Nanobody mutations at the interface with Prp

The target is the ribosomal processing cysteine protease Prp from Clostridiaceae bacterium.

Target sequence: MITVKVKRRSDGFPYALSCTGHAGYAEAGADIICAAVTALATTTLSALTDIIAVEVDYHLADGDIRCEVQQTEGLSAKQREGIVLLFDTFELGCEQLARSYNNEYIKVMRAR

Starting nanobody (numbered sequentially, not by an antibody scheme): EVQLVESGGGLVQAGGSLRLSCVASGIRVRSVTLAWYRQPPGNERDWVATILLFGTKYADSVKGRFTVSRDNAKNTLYLQMNSLEPEDTATYYCWDKTKKIWGQGTLVTVSS

Predicted structure:
Amino acid sequence: MITVKVKRRSDGFPYALSCTGHAGYAEAGADIICAAVTALATTTLSALTDIIAVEVDYHLADGDIRCEVQQTEGLSAKQREGIVLLFDTFELGCEQLARSYNNEYIKVMRAR
Amino acid sequence: EVQLVESGGGLVQAGGSLRLSCVASGIRVRSVTLAWYRQPPGNERDWVATILLFGTKYADSVKGRFTVSRDNAKNTLYLQMNSLEPEDTATYYCWDKTKKIWGQGTLVTVSS
């Protein structure tokens, strides 16, 4: 089971994600569900740094992906909109993936 | 405070090589997008290369001759310049896309 969380401020602004565990769909290296979640997470991470241009703290390990925007104060309106879009799209992608496999391999949690 | 300090510029003959360094403070080079620009005498700054989280991009005029890299332990961005041409004569700047901060520049002069 992969647990997916998006962390949000009290005003709802998303600033971090985590993907922990393994889907258990297939062996490591052949698990297409683990690969899909990894692709969604690392694309979100790259877009935050390379497109939105914000500083990101991250950890990339087997079964443990974490990404956090370092500074959420002083962001431009365009940056804030982009961050919301990226995290909402990431969450949407993970939810679609979870449903495609009958919610057996991925759990998307509504974290505060 | 974010600071970027370039070094390694100098006079070199055409066909020669030079390595530029950009030492960063106040940011971590692994967590942000950094780039090299150059300003030829009497001209505007031109983009040279960008180091992305998981890749690199180059201006067509330098592809195959220039290589951008980073050393996370030294918090330093590098530009390796090979097969230098007189047209490469410029002041070279590193740039932090996140903070929109320039270094002071380092002059490269390529003699024919």
């Amino acid at each position: 089971m992969i647990t997916v969380k998006v962390k949000r401020r009290s005003d709802g602004f998303p600033y971090a994600l985590s993907c922990t565990g393994h889907a258990g769909y297939a062996e490591a290296g052949a698990d297409i569900i683990c690969a899909a979640v990894t692709a969604l997470a690392t694309t979100t991470l790259s877009a935050l740094t390379d497109i939105i241009a914000v500083e990101v703290d991250y950890h990339l390990a087997d079964g443990d992906i974490r990404c956090e925007v370092q500074q959420t104060e002083g962001l431009s309106a365009k940056q804030r909109e982009g961050i919301v879009l990226l995290f909402d799209t990431f969450e949407l992608g993970c939810e679609q993936l979870a449903r495609s496999y009958n919610n057996e391999y991925i759990k998307v949690m509504r974290a505060r | 405070e974010v600071q970027l300090v370039e070094s390694g510029g100098g006079l070199v003959q055409a066909g020669g090589s030079l390595r530029l360094s950009c030492v960063a403070s106040g940011i971590r080079v692994r967590s942000v997008t950094l780039a090299w620009y150059r300003q030829p005498p009497g001209n505007e700054r031109d983009w040279v290369a960008t180091i992305l989280l998981f890749g690199t991009k180059y201006a067509d005029s330098v592809k195959g001759r220039f290589t951008v890299s980073r050393d996370n332990a030294k918090n330093t961005l590098y530009l390796q310049m090979n097969s230098l041409e007189p047209e490469d004569t410029a002041t070279y700047y590193c740039w932090d896309k996140t903070k929109k901060i320039w270094g002071q520049g380092t002059l490269v002069t390529v003699s024919s």

All structures and binding effects here come from computed models of the complex, not from measurements.

Trial 1. As long as V32->Q/T98->L is included, the binder is predicted to underperform the starting design. Originally, V32 in the binder's CDR1 rests against target E55, and T98 in CDR3 against target A53 and V54. Both replacements are longer and may crowd this target loop, but the variant has no reliable pose to confirm that. The starting design remains the best design so far.

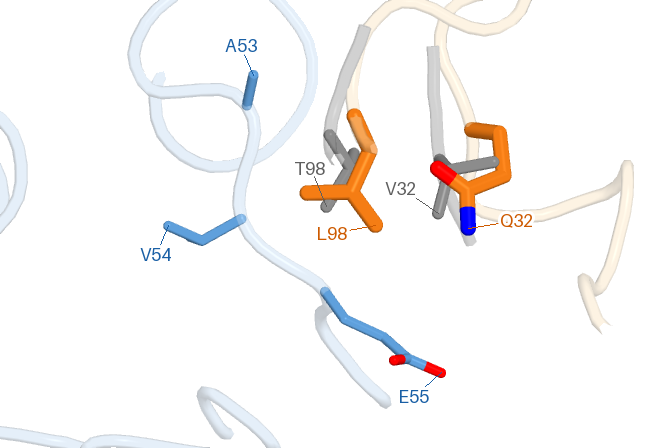
T98->L and V32->Q near target A53, V54 and E55, with old side chains gray, new ones orange and target residues blue. Here and below, any dashes link polar atoms that lie close in one sampled model; the discussion ignores those that don't recur across predictions.

Trial 2. S31->I/K97->N/T98->F strongly disfavors predicted binding. Binder S31 hydrogen-bonds to the backbone of target V56, partly through its own backbone, while binder K97 bonds to the backbone of target D50 and touches A53. Isoleucine lacks serine's hydroxyl, asparagine lacks lysine's reach, and phenylalanine adds bulk at 98. Any of these could explain why the model finds no convincing placement, and none is kept.

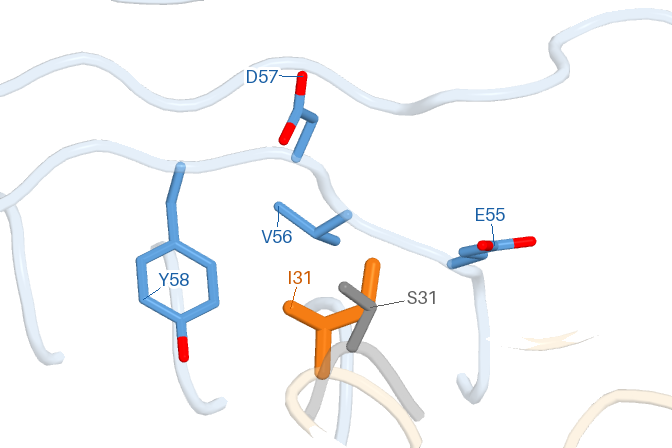
S31->I laid onto the earlier pose, near target E55, V56, D57 and Y58.

Trial 3. With S31->T/L52->I/L53->M in place, the modelled binder falls far behind the best design so far. In CDR2, L52 lies against target D50, and L53 against target L45 and Y58. These mutations look conservative, yet the pose becomes uncertain. Threonine and isoleucine both branch close to the backbone, which may matter in a snug site, though the contacts offer no clear explanation. The set is dropped.

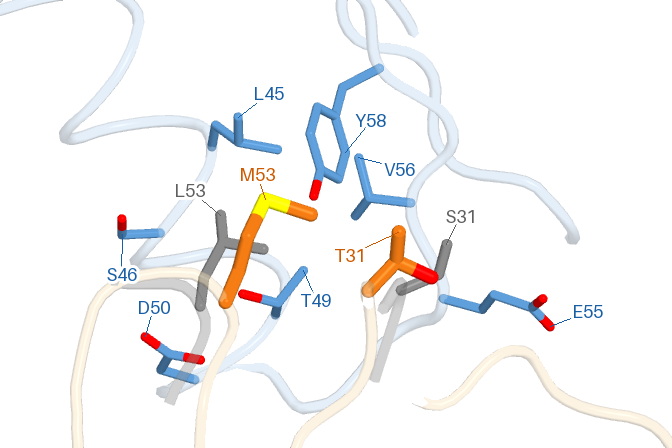
L53->M and S31->T laid onto the earlier pose, near target L45, T49, D50, V56 and Y58.

Trial 4. As long as the binder carries T33->S/F54->Y, it is expected to do much worse. Its T33 hydrogen-bonds to target D50 and the backbone of T49, and its F54 sits on a largely nonpolar patch formed by target T42, L45 and L60. Serine loses a methyl group, while tyrosine may bring a hydroxyl into that patch without a partner. With no dependable pose, the two effects cannot be separated, and both mutations are discarded.

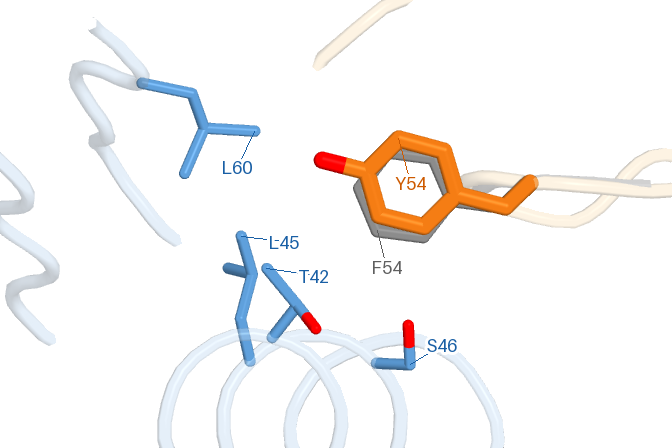
F54->Y laid onto the earlier pose, near target T42, L45, S46 and L60.

Trial 5. S31->N/V32->E in CDR1 weighs heavily against predicted binding. Both original residues touch target E55, so the new glutamate would sit next to a like charge. Asparagine may also be too large to reproduce serine's bonding to target V56. These are inferences from the old contacts, since the variant does not dock convincingly. The starting design stays.

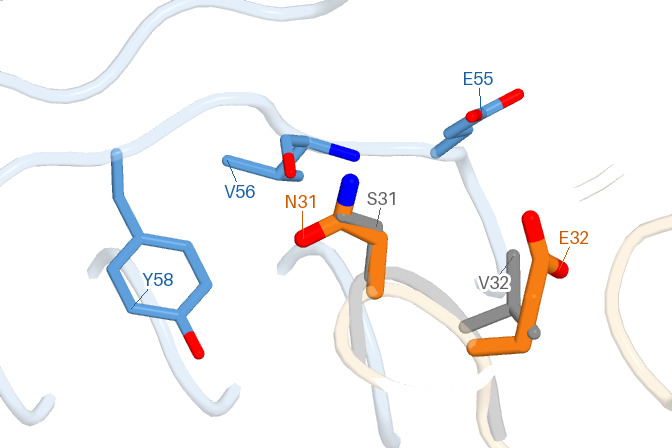
S31->N and V32->E laid onto the earlier pose, near target E55, V56 and Y58.

Trial 6. With S31->D/K97->D in place, the binder appears far weaker in the model. The original residues contact target E55 and D50, respectively, and both become acidic. Repulsion is a plausible cause, as is losing the lysine amine that can donate a hydrogen bond to the target backbone. No trustworthy pose emerges, and the pair is set aside.

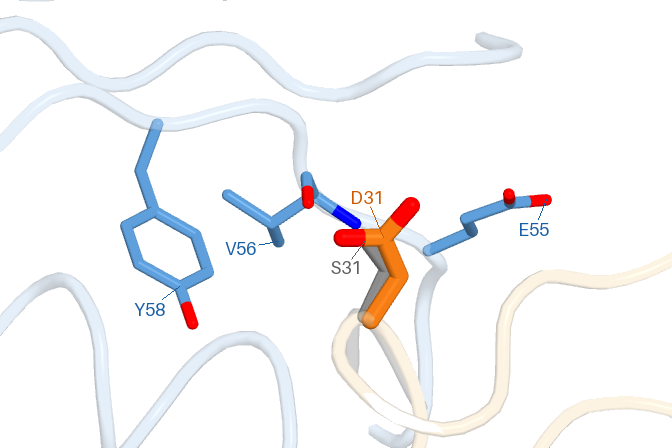
S31->D laid onto the earlier pose, near target E55, V56 and Y58.

Trial 7. As long as R28->P/L53->G is present, the binder is predicted to trail the best design so far by a wide margin. Binder R28 forms salt bridges with target E55 and D57. Proline gives up that charge and constrains CDR1, while glycine removes the whole side chain that covers target L45 and Y58. The model cannot place the variant reliably or tell us which change matters more, and neither is retained.

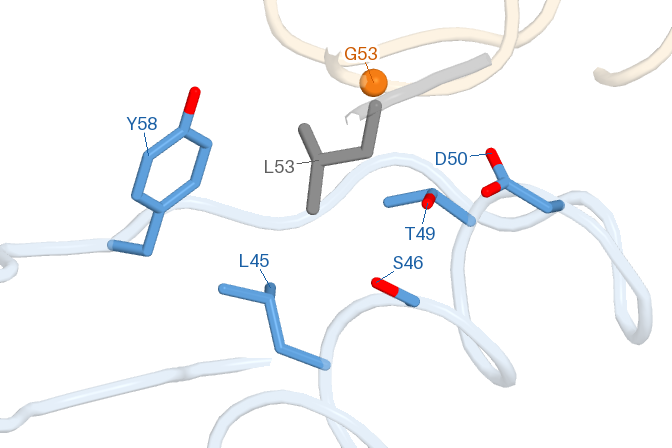
L53->G laid onto the earlier pose, near target L45, T49, D50 and Y58.

Trial 8. T33->Q/F54->L sharply disfavors computed binding. Glutamine may overshoot the short hydrogen bonds that binder T33 makes to the target helix. Leucine stays hydrophobic but offers target T42, L45 and L60 less surface than a phenyl ring. The pose is again unresolved and the pair is dropped. As in trial 4, positions 33 and 54 change together, so either could be the sensitive one.

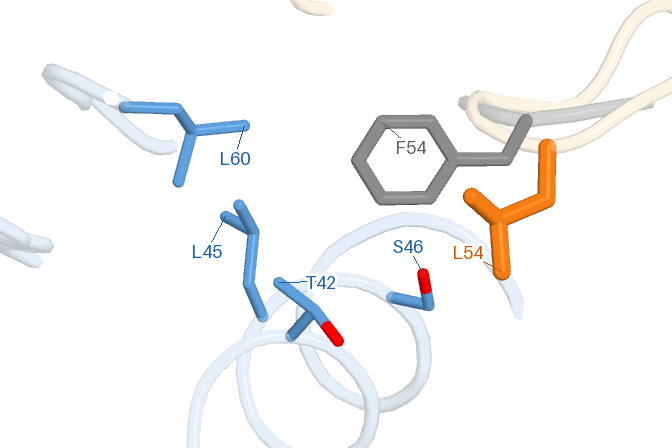
F54->L laid onto the earlier pose, near target T42, L45, S46 and L60.

Trial 9. With R30->Y/K97->I/T98->I in place, the binder is expected to fare much worse. Binder R30 originally lies against target Y58, which a tyrosine could in principle also do. However, the set removes two positive charges facing an acidic surface, forfeits the amine at 97 and enlarges 98 beside target A53 and V54. There is no credible pose to distinguish these possibilities, and nothing carries forward.

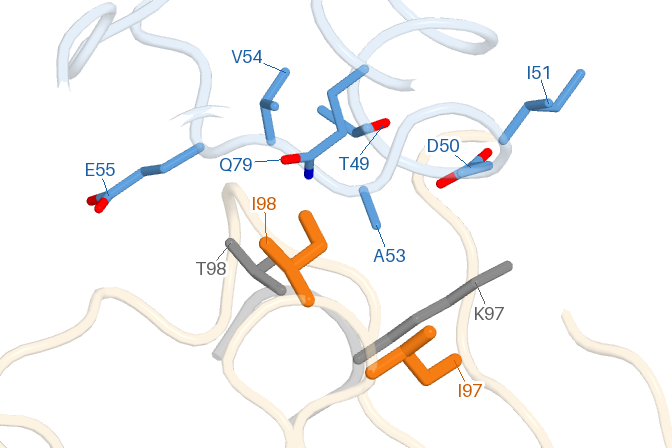
T98->I and K97->I laid onto the earlier pose, near target D50, A53, V54 and E55.

Trial 10. As long as R30->E/L52->V/L53->I is included, predicted binding is far poorer. Binder position 30 reverses charge at target Y58, next in sequence to the acidic D57. Meanwhile, the two CDR2 leucines that contact target D50, L45 and Y58 change shape. The charge reversal is a reasonable suspect, but it is not isolated and the new contacts are unknown. The set is discarded.

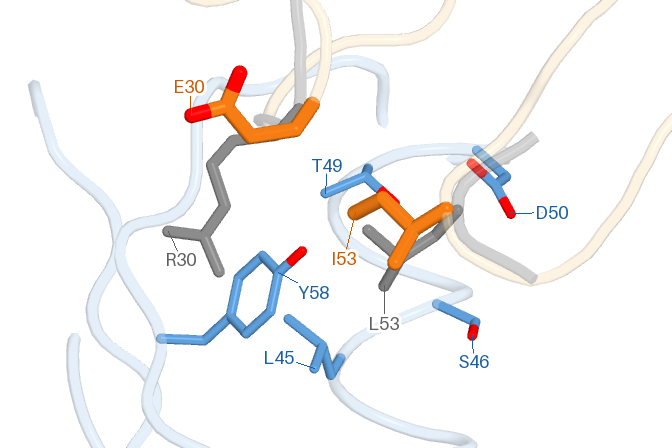
L53->I and R30->E laid onto the earlier pose, near target L45, T49, D50 and Y58.

Trial 11. L52->K/L53->N in CDR2 strongly disfavors modelled binding. A lysine at binder position 52 could complement target D50. Asparagine at 53, however, puts a polar amide where leucine covers target L45 and Y58, which may be the costlier change. The placement is too uncertain to check this, and the starting design is still the best design so far.

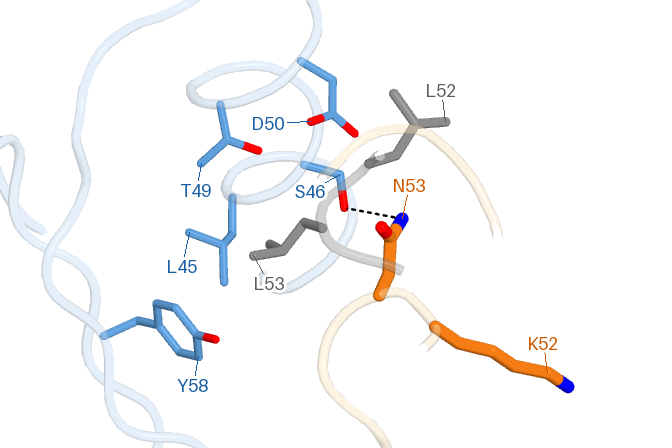
L53->N and L52->K near target L45, S46, T49, D50 and Y58.

Trial 12. With R28->D/F54->D in place, the binder appears much weaker in the prediction. One aspartate replaces the salt-bridge partner of target E55 and D57 with a like charge. The other puts a charge on the nonpolar patch at target T42, L45 and L60, where shedding its water would be costly. Either might account for the lack of a reliable pose, and both are dropped.

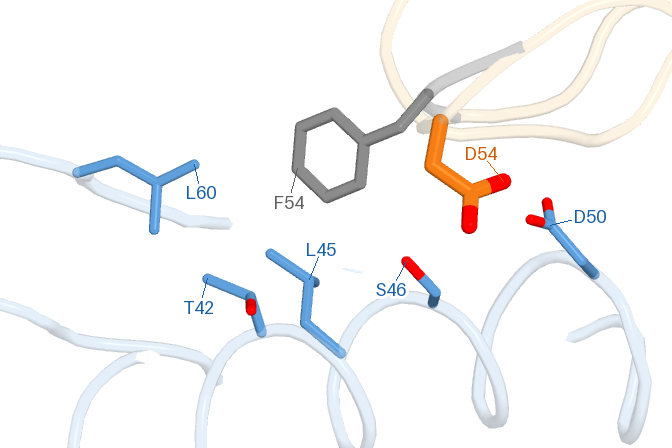
F54->D laid onto the earlier pose, near target T42, L45, D50 and L60.

Trial 13. As long as I27->T/L52->K/T98->S is included, the binder is predicted to outbind the best design so far. Binder I27 has no consistent target contact, whereas T27 hydrogen-bonds to target E55. K52 lies against target D50 as leucine did, and may add charge attraction although no salt bridge appears. The smaller S98 keeps target V54 and lets go of A53. No single mutation can take the credit, but K52 is evidently tolerated here, which points toward N53 as the problem in trial 11. All three carry forward.

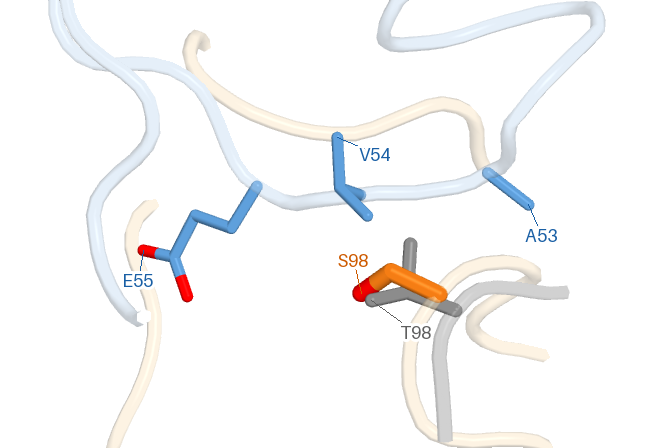
T98->S near target A53, V54 and E55.

Trial 14. T27->K/R30->K disfavors predicted binding relative to the trial 13 design. Binder K27 loses threonine's hydrogen bond and makes no lasting target contact. K30 still touches target Y58 and bonds to its backbone, but the bond from the binder's own backbone at 30 disappears.

The pose also shifts. Binder R28 gains a hydrogen bond to target Q70, the S31 backbone gains one to Y58, and V32 meets L45. In exchange, binder S31 loses its contact with target E55 and its bonds to V56. The result suggests that the original alignment along the target strand is worth more than these new contacts. Neither mutation is kept.

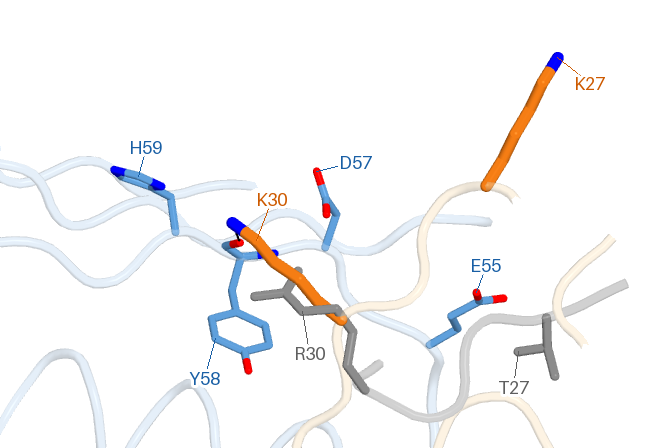
R30->K and T27->K near target E55, D57, Y58 and H59.

Trial 15. With L53->I/K99->R in place, the modelled binder appears to outbind the best design so far. Binder I53 covers target L45, T49 and Y58, just as leucine does in the trial 13 design. In CDR3, K99 only grazes target E55, but R99 forms a salt bridge with it, perhaps helped by arginine's longer reach and broad charged tip. That is the likelier source of the gain, though it is not tested alone. I53 is also acceptable in this setting, so the result of trial 10 may owe more to E30 or V52. Both mutations carry forward.

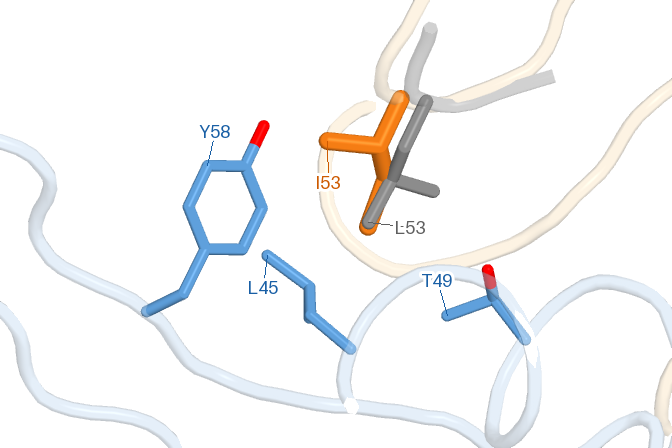
L53->I near target L45, T49 and Y58.

Trial 16. As long as the binder carries T27->I/R28->N, it is expected to outbind the trial 15 design. Binder position 27 returns to isoleucine, trading a hydrogen bond to target E55 for packing against it. N28 keeps the bond from its own backbone to E55 but gives up arginine's salt bridge with target D57, and binder S31 no longer touches E55. These mostly lost contacts do not explain the gain. In the resulting model, binder R30 forms a salt bridge with D57, which may make an arginine at 28 dispensable. Both mutations are kept.

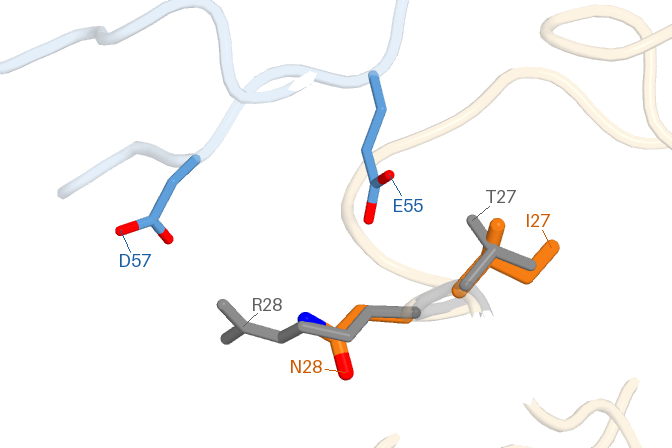
R28->N and T27->I near target E55 and D57.

The trial 16 design is the best overall, with a confidently modelled interface and far better predicted binding than the start. Its net mutations are R28->N/L52->K/L53->I/T98->S/K99->R.

Final sequence: EVQLVESGGGLVQAGGSLRLSCVASGINVRSVTLAWYRQPPGNERDWVATIKIFGTKYADSVKGRFTVSRDNAKNTLYLQMNSLEPEDTATYYCWDKSRKIWGQGTLVTVSS

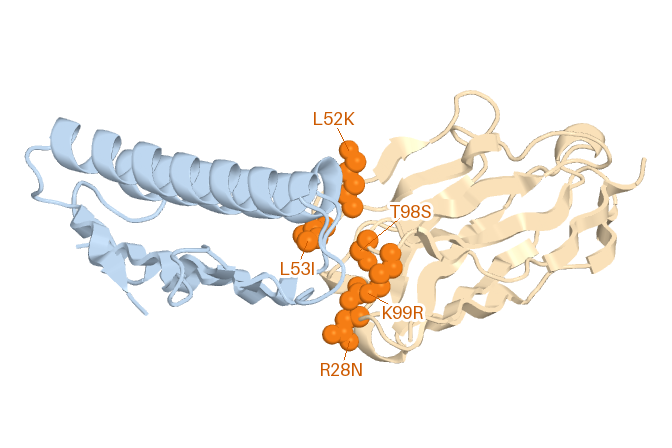
The whole final complex, with the target pale blue, the binder pale orange and side chains that differ from the start as orange spheres.

So what does Prp want from a binder? Along the target's V56 to Y58 strand, the predictions favor a CDR1 that hydrogen-bonds to the backbone. That means a small serine at binder position 31 for target V56, and arginine at 30 to engage target D57 and Y58. Around target E55, they favor packing from binder I27 and V32, a backbone bond from N28 and a salt bridge from R99, which also touches target Q71.

On the target's helix and neighboring strand, the models favor nonpolar CDR2 side chains: isoleucine or leucine at 53 against target L45, T49 and Y58, and phenylalanine at 54 against target T42, L45 and L60. Nearby, they favor binder T33 bonding to the backbone of target T49, lysines at 52 and 97 by target D50, and a small residue at 98 against target V54.

The predictions argue against acidic residues facing target D50, E55 and D57, polar or very small residues at binder positions 53 and 54, and added bulk at 31 or 98. Every trial combines mutations, so these preferences are inferences about each position, and a mutation from a losing set can still belong in a better design.